The target is a phage Holliday junction resolvase from Bacillales incertae sedis, possibly a single domain of it.

Target sequence: MKTFAGTIRFFVEGVPVPKARPRVVRRPNGSAYAYTPKRTREWEELIAWVARQKIEKPFEGPVRMELTFFLPRPKNGKSPFPVHRFDADNLGKSAIDALNGVAVVDDGQIVELIIRKRYGDPAGVKIEIEAL

Starting binder sequence: SKIEKFRKRLKRIAKLAEKVDPESAEVLKKILKDEELLKSLFKKVRRYSKRAGKNIWYAIIDLFVAFKKNGGNVKNPKKSFEKALKKLLEKEKQ

Predicted starting complex, target first:
């Protein structure tokens, strides 16, 4: 039986930040660890904060997820699409990591994923999650 | 120290929330200016985090959601957070 839980749609305002390769940092004792850059962490935390205000309980079954990223247009940019800025998959990865444990119990639940890059003002990400 | 990490995290959250959740940002700014309230909130967040098995970040979010649901008083948040925590802990016992 399919649920009629419907679709949740919301917008997170802010300049999107893609998932970057973790940096390897050496400790004084010679050991190394990886960490997420501050900008990526802050963006993910903002997404999670907004999502939790909109989503009372994580989706527990399979979902379709659409992510539309609105990037600021550069001053001299005339292209209709932001082809020279951030890879769509890296933008999607940071948002999905932020939503894991908030919008879904586990990101393996995402069985359909659509990621779009656009210019837009305000910059941000439009998030749509639909129970299947 | 753990409380200084908590303070730094709340400062970051308050800055990020200003546009998307200004009521919560206002409450966070008040907490950051009141050392006693900050320490009180830190203890509440840690207690809930341990009971619910959630990391500190999600515990803060849950507490603010409960604060709003229970008619949280932005001008006097201490009492409102005590009520919110009580409600969250009662749910965890059920």
């Amino acid at each position: 039986m399919k649920t009629f839980a419907g679709t949740i749609r919301f917008f997170v305002e802010g300049v999107p930040v893609p998932k970057a390769r973790p940096r390897v940092v050496r400790r004084p004792n010679g050991s190394a660890y990886a960490y997420t850059p501050k900008r990526t962490r802050e963006w993910e935390e903002l997404i999670a904060w907004v999502a939790r205000q909109k989503i009372e309980k994580p989706f527990e079954g399979p979902v379709r997820m659409e992510l539309t990223f609105f990037l600021p247009r550069p001053k001299n940019g005339k292209s209709p699409f932001p082809v020279h800025r951030f890879d769509a998959d890296n933008l999607g990865k940071s948002a999905i990591d932020a939503l894991n444990g908030v919008a879904v119990v586990d990101d393996g639940q995402i069985v359909e994923l659509i990621i779009r890059k656009r210019y837009g003002d305000p910059a941000g990400v439009k998030i749509e999650i639909e129970a299947l | 120290s753990k409380i200084e990490k908590f303070r730094k995290r709340l400062k970051r959250i308050a800055k990020l929330a200003e546009k998307v959740d200004p009521e919560s940002a206002e409450v966070l700014k008040k907490i950051l200016k009141d050392e006693e309230l900050l320490k009180s909130l830190f203890k509440k967040v840690r207690r809930y985090s341990k009971r619910a098995g959630k990391n500190i970040w999600y515990a803060i979010i849950d507490l603010f959601v409960a604060f709003k649901k229970n008619g949280g008083n932005v001008k006097n948040p201490k009492k409102s957070f005590e009520k919110a925590l009580k409600k969250l802990l009662e749910k965890e016992k059920q």

Every structure and binding outcome here is a prediction from a modelled interface, not a measurement.

## Variant 1: D21E and K69E

Binder D21, in a loop, hydrogen-bonds to and rests against target W49, while K69 on helix 4 forms a salt bridge with target E56. Changing both to glutamate is predicted to diminish binding sharply, and the starting design stays. No reliable pose emerges. Like charges at binder 69 and target E56 are a plausible cause, though the longer acid at 21 may also fit poorly.

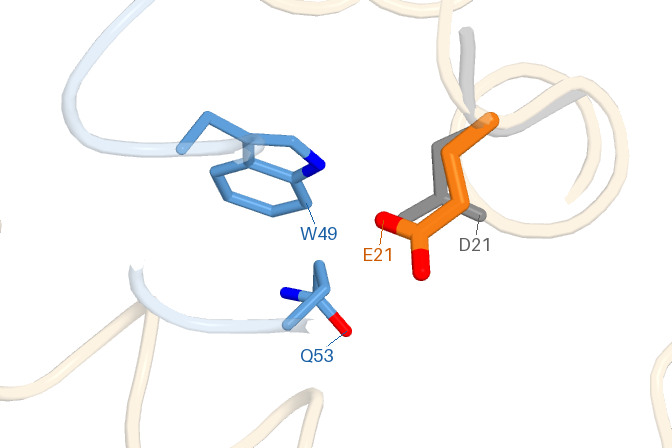
D21E near target W49 and Q53, overlaid on the earlier design's pose, with the old side chain gray, the new one orange and target residues blue. These views use one predicted model apiece and draw its polar contacts as dashes; the text follows the consensus of the predictions, so the two can differ.

## Variant 2: K19R and D62Y

Both edits replace salt-bridging residues: K19 on helix 1 pairs with target E13, and D62 on helix 4 with target R52. The modelled interface deteriorates, so neither is kept. The binder's placement is uncertain. Arginine preserves the charge at 19, which makes the bulky, neutral tyrosine the likelier problem.

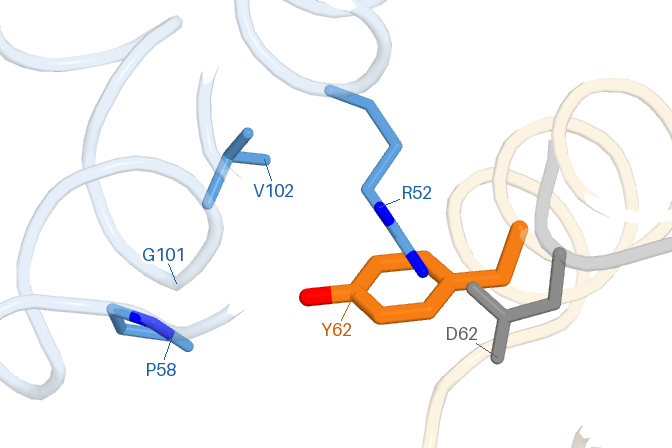
D62Y with target R52, P58, G101 and V102.

## Variant 3: K19H, D21E, D62L and V65I

Binder K19, D21 and D62 make polar contacts with target E13, W49 and R52 respectively, and V65 on helix 4 lies against R52. The combination is computed to be highly unfavorable and is dropped. With no dependable pose, the cause is open, although histidine and leucine would likely give up two salt bridges at once.

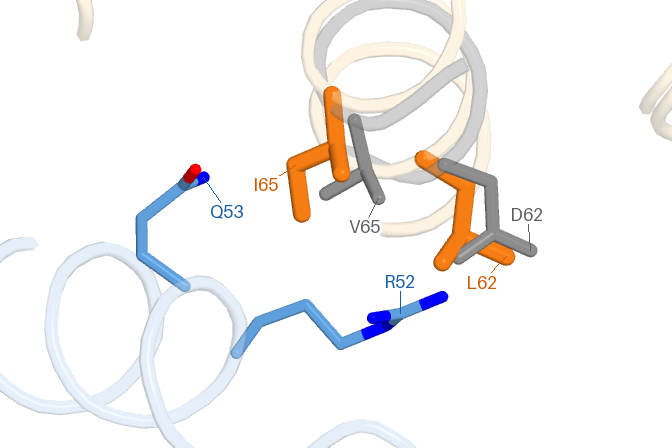
V65I and D62L beside target R52 and Q53, overlaid on the earlier design's pose.

## Variant 4: K68L

K68, on binder helix 4, donates a hydrogen bond to target Q53. Leucine here is expected to reduce affinity greatly, and the starting design remains the best design so far. The model cannot place the variant with confidence. Leucine offers neither a hydrogen-bond donor nor a charge, suggesting that this position needs lysine's polar tip.

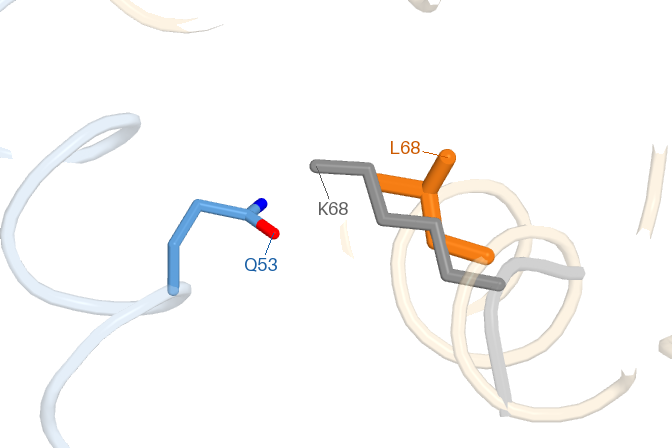
K68L and target Q53, overlaid on the earlier design's pose.

## Variant 5: A17V and I61A

A17 on binder helix 1 only grazes target W49, while I61 on helix 4 sits against W49 and R52. Together the edits are predicted to boost binding substantially, and the variant becomes the best design so far. V17 now presses on W49, A61 retains both target neighbors, and binder I60 also reaches W49. Shifting bulk from one helix to the other probably seats the tryptophan better, but the two contributions cannot be separated.

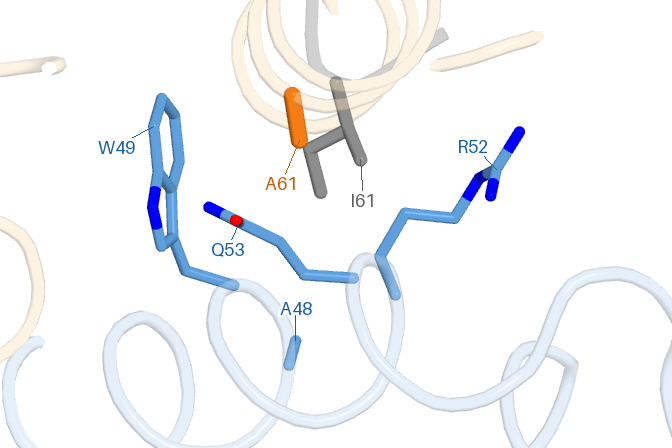
I61A with target A48, W49, R52 and Q53.

## Variant 6: F64D

The ring of F64, on binder helix 4, lies against target W49. Aspartate in its place is predicted to destabilize the complex and is not kept. D64 still touches W49 and adds a hydrogen bond to target Q53, while binder R12 gains a salt bridge with target E42. These polar gains apparently do not repay the loss of a broad nonpolar surface beside the indole.

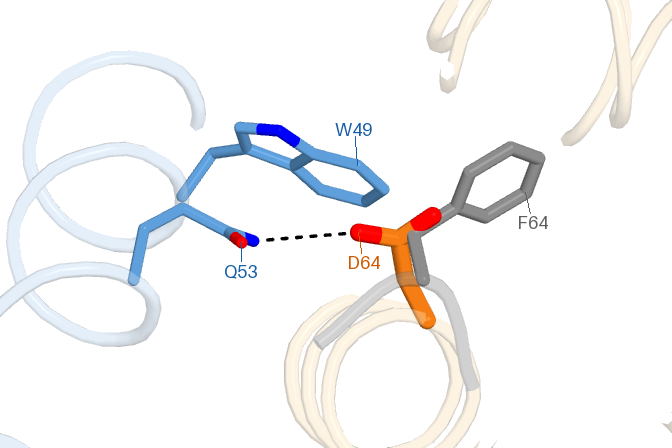
F64D next to target W49 and Q53.

## Variant 7: L16M and A61G

L16 on binder helix 1 spans target E42, E45 and L46, and A61 contacts target W49 and R52. The pair is computed to be unfavorable, leaving variant 5 in place. M16 holds only L46, and G61 scarcely reaches either partner, although binder Y58 now leans on R52. Thinner packing at both sites is a likely reason, and glycine may also loosen the helix.

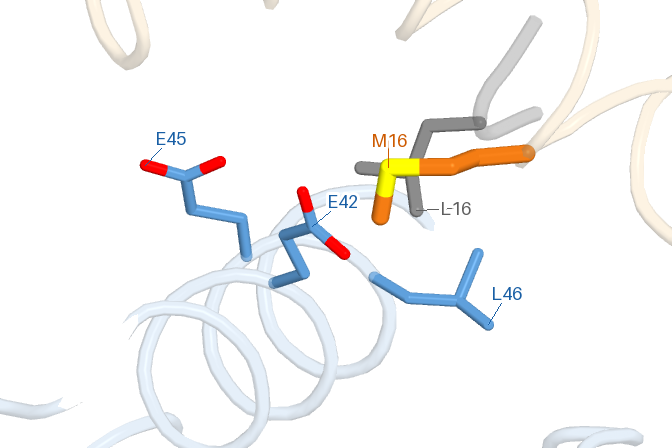
L16M with target E42, E45 and L46.

## Variant 8: R12K, L16F, K68R and K69M

On binder helix 1, R12 forms a salt bridge with target E45, and L16 covers target E42, E45 and L46. On helix 4, K68 bonds to target Q53 and K69 pairs with target E56. The modelled interface deteriorates severely, and all four edits are discarded. No trustworthy pose is available to assign blame. Methionine cannot keep the E56 salt bridge, and phenylalanine may crowd position 16.

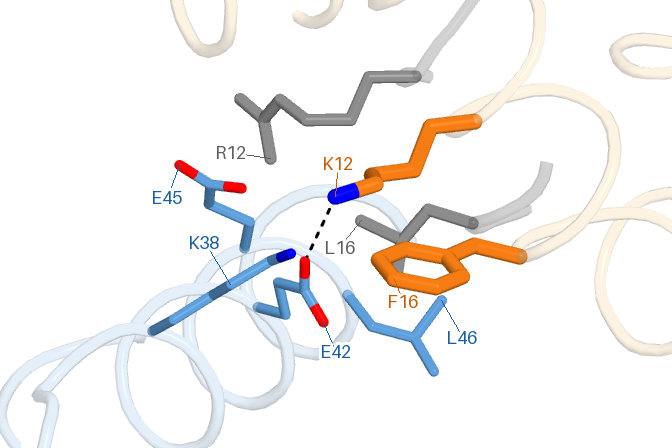
L16F and R12K near target K38, E42, E45 and L46.

## Variant 9: D62S

Binder D62 holds target R52 through a salt bridge. Serine is expected to enhance affinity, and this edit is carried forward. S62 hydrogen-bonds to R52, binder Y58 both bonds to and lies along that arginine, and K91 on binder helix 5 gains a salt bridge with target E56. A small polar residue seems to satisfy R52 while letting its neighbors settle closer, so the charge pair is dispensable.

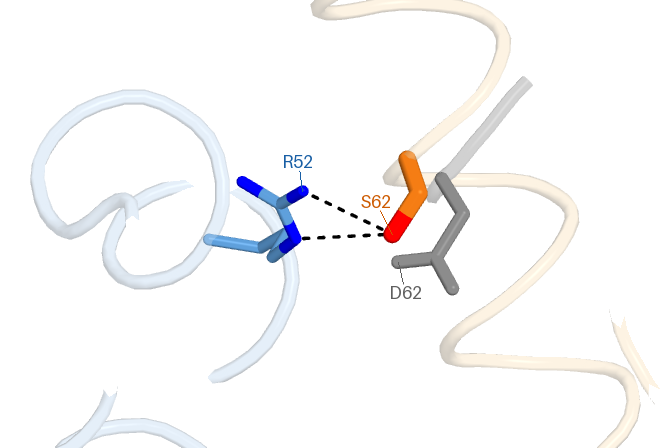
D62S and target R52.

## Variant 10: A61Y and F64L

Binder A61 and F64 both contact target W49, and A61 also meets target R52. These edits are predicted to destabilize the complex severely, so variant 9 stands. The model finds no convincing arrangement. Tyrosine may be too large for a site that alanine already fills, and leucine removes an aromatic partner of W49.

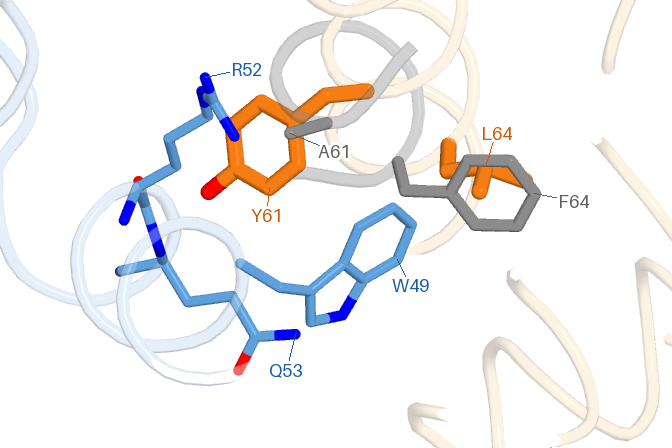
A61Y and F64L with target W49, R52 and Q53.

## Variant 11: F64Y and V65L

Binder F64 rests on target W49, and its neighbor V65 on target R52 and Q53. Enlarging both is computed to be strongly unfavorable, and neither edit is kept. Y64 stays on W49, but L65 only brushes its partners and binder V20 loses target V50, despite a new backbone hydrogen bond between binder A61 and Q53. The added bulk may shift the binder, though these modest contact changes do not fully explain so large a loss.

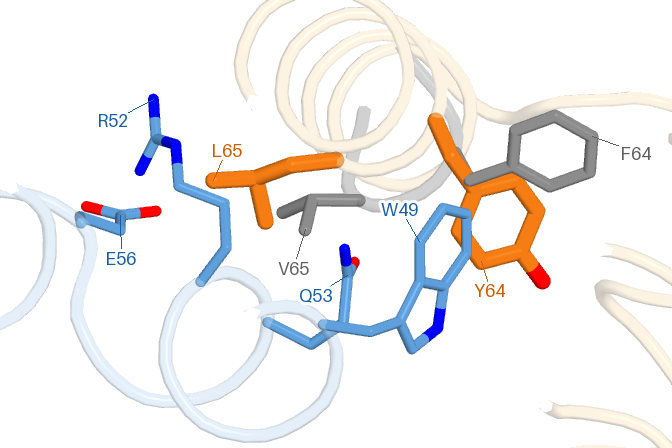
V65L and F64Y among target W49, R52, Q53 and E56.

## Variant 12: V17P and Y58N

Binder V17 contacts target W49, while Y58 on helix 4 hydrogen-bonds to target R52 and lies against R52 and V102. The variant is predicted to diminish binding greatly and is set aside. P17 leaves W49 and only skims target L46. N58 keeps the hydrogen bond without the packing, binder V20 loses L46, and binder S62 loses its bond to R52. Proline probably distorts helix 1, compounding the loss of the tyrosine ring.

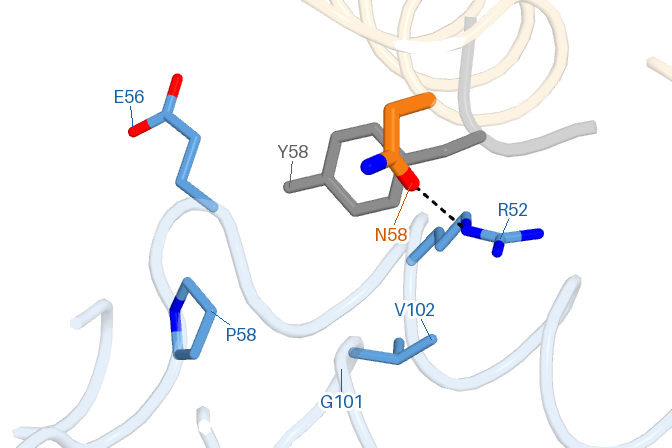
Y58N with target R52, E56, P58, G101 and V102.

## Variant 13: I13L, N55R, W57M and K75Y

I13 on binder helix 1 touches target W49, and W57 on helix 4 touches target E45 and W49. The binder loop residues N55 and K75 have no lasting target contact. The modelled interface improves, making this the best design so far. L13 stays on W49, M57 lies against E45, and R55 hydrogen-bonds to the backbone of target N100. Binder S24 joins the group around W49, while Y75 remains out of contact. The longer reach at 55 or repacking around W49 could be responsible, but no edit is tested alone.

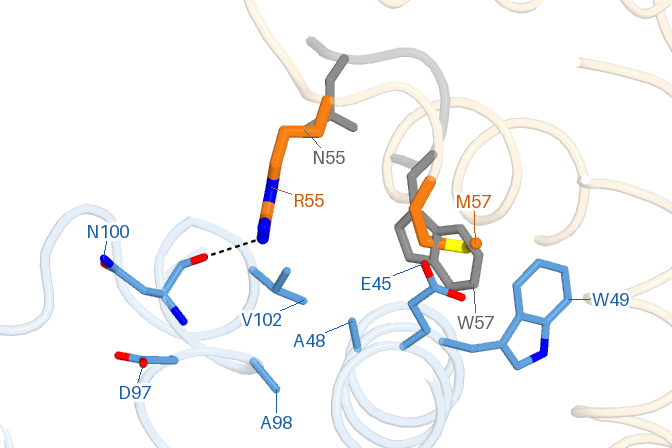
W57M and N55R with target E45, A48, W49, D97, A98, N100 and V102.

## Variant 14: L16V and V65A

Binder L16 lies across target E42, E45 and L46, and V65 against target R52 and Q53. Trimming both is predicted to stabilize the complex, and both edits are carried forward. V16 keeps all three partners. A65 sits against Q53, and both A65 and A61 make backbone hydrogen bonds with it, although binder I60 slips off target W49. Smaller side chains plausibly allow a closer approach.

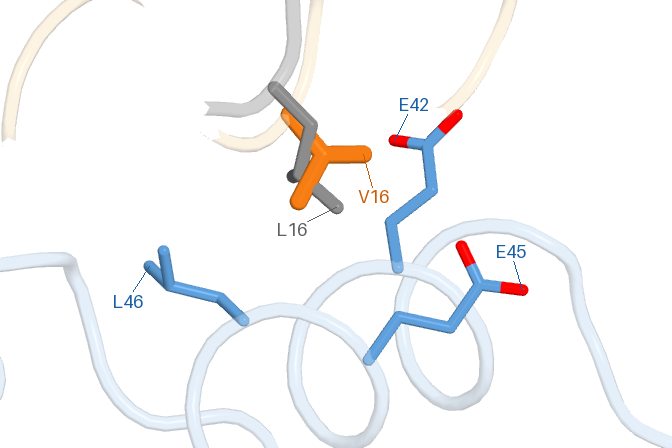
L16V with target E42, E45 and L46.

## Variant 15: R12I and L88F

Binder R12 forms a salt bridge with target E45 and lies along R41, E42 and E45, despite sharing R41's charge. L88 on helix 5 has only a glancing contact with target R52. The edits are expected to reduce affinity and are not adopted. I12 hardly reaches the two glutamates, and F88 finds no steady partner. Binder K68 and K91 also lose their links to target Q53 and E56. The acidic patch likely prefers a long, positive side chain, though F88 may share the blame.

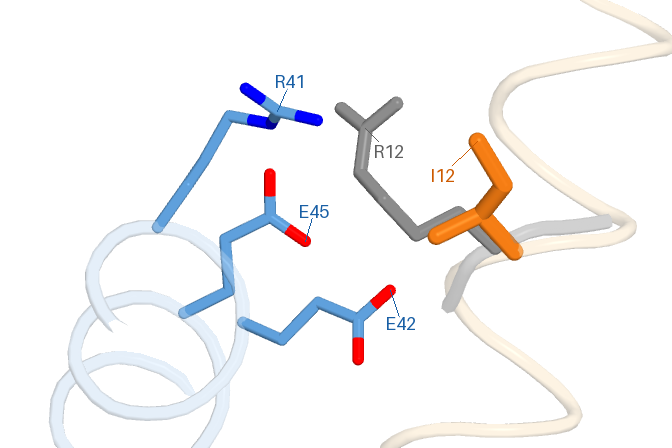
R12I beside target R41, E42 and E45.

## Variant 16: Y58I

Binder Y58 bonds to target R52 and rests on R52 and V102. With isoleucine, predicted binding is essentially unchanged, so variant 14 is retained. I58 gives up R52 and nestles against target G101 and V102. Binder S62 now lies against R52, and binder R55 bonds to the backbone of target A98 and N100. These contacts appear to offset what tyrosine provided.

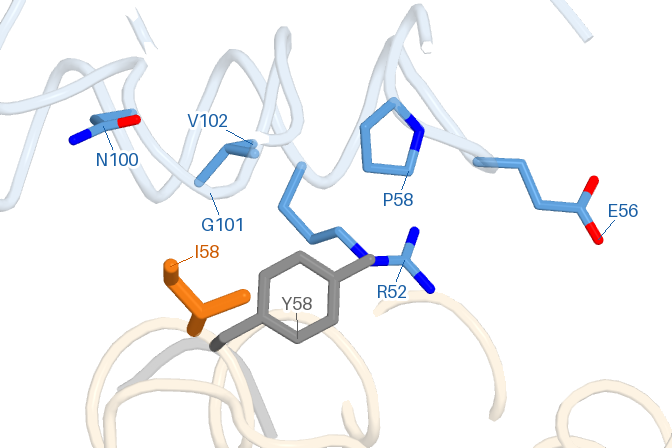
Y58I with target R52, E56, P58, N100, G101 and V102.

## Variant 17: V17W and M57K

Binder V17 and M57 both touch target W49, and M57 also meets target E45. The result is computed to be very unfavorable, and both edits are dropped. The binder has no well-defined pose. Tryptophan may overfill the space at 17, and lysine may put a charge too near the nonpolar cluster around W49.

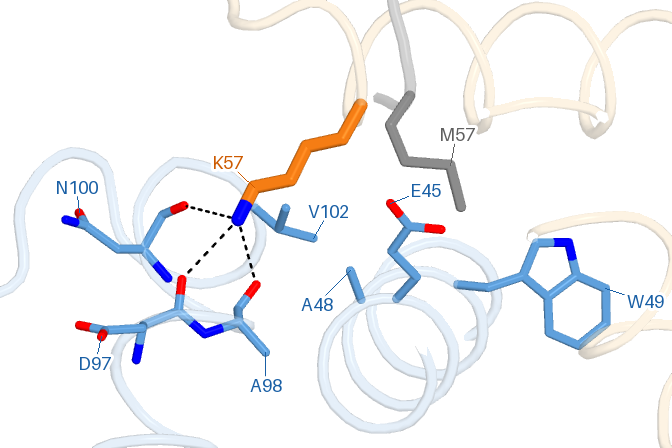
M57K with target E45, A48, W49, D97, A98, N100 and V102.

## Variant 18: K54M

K54, in a binder loop, hydrogen-bonds to the backbone of target G101. Methionine is predicted to diminish binding drastically and is not kept. The model no longer settles on a credible pose. Methionine is similar in length but lacks the charged amine, which suggests that this polar contact helps anchor the loop.

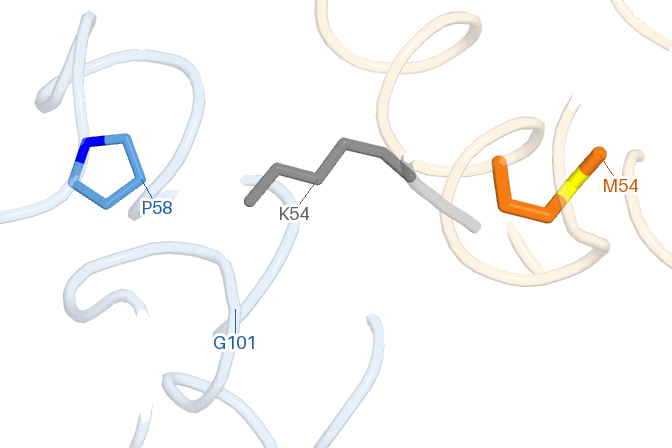
K54M near target P58 and G101, overlaid on the earlier design's pose.

## Variant 19: V16L and Y58T

Binder V16 covers target E42, E45 and L46, and Y58 engages target R52 and V102. The modelled interface deteriorates, so variant 14 stays. L16 keeps the same partners, but T58 makes no lasting contact and binder K54 loses its bond to target G101. Binder V20 and I60 regain target V50 and W49, apparently without compensating. Threonine may be too small or polar to stand in as isoleucine does, though the return to leucine could also contribute.

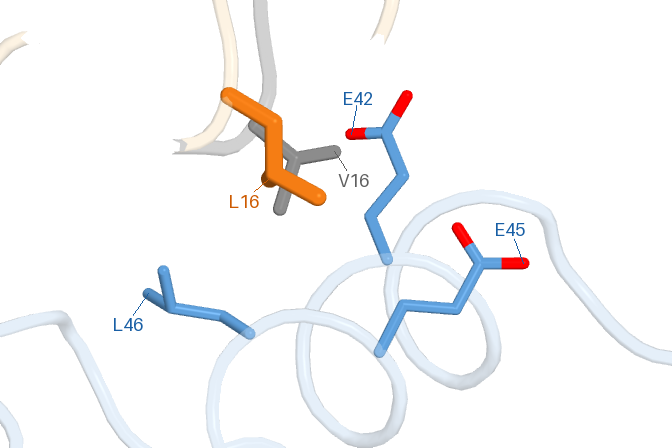
V16L with target E42, E45 and L46.

## The best design and what the target favors

Variant 14 is the overall best, with a confidently modelled interface and much stronger predicted binding than the start. It carries I13L, L16V, A17V, N55R, W57M, I61A, D62S, V65A and K75Y.

Final binder sequence: SKIEKFRKRLKRLAKVVEKVDPESAEVLKKILKDEELLKSLFKKVRRYSKRAGKRIMYAIASLFAAFKKNGGNVYNPKKSFEKALKKLLEKEKQ

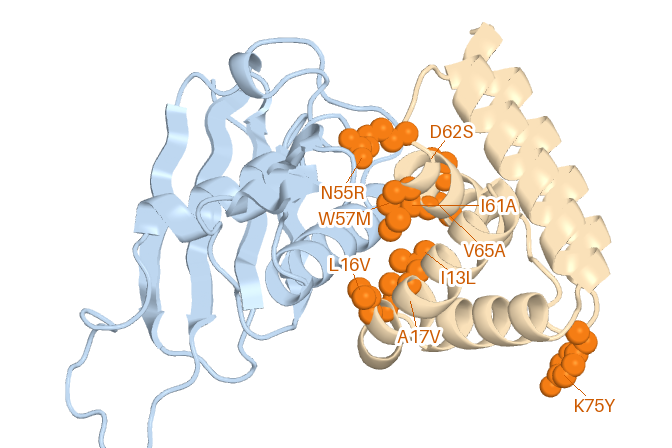
The final complex, with the target pale blue, the binder pale orange and side chains that differ from the start as orange spheres.

The predictions favor a snug, mostly nonpolar cradle for target W49, built from binder L13, V17, M57, A61 and F64, with S24 alongside and D21 supplying a hydrogen bond. Binder V16 and V20 extend the packing to target L46. Where helix 4 crosses target R52 and Q53, small residues are preferred: alanine at 61 and 65, and serine at 62. Position 58 suits a sizeable hydrophobic side chain against target V102, either tyrosine or isoleucine.

Around this core, the models favor long, positive binder side chains: R12 for target E45, K19 for E13, K54 for the G101 backbone, K68 for Q53, and K69 and K91 for E56. The evidence is clearest for K54 and K68, where single nonpolar replacements bring large predicted losses.

The predictions argue against removing those two amines or putting an acid at 64. More tentatively, because these edits come in combination, they also disfavor proline or tryptophan at 17, glycine or tyrosine at 61, small polar residues at 58, an acid at 69, and added bulk at 62 and 65.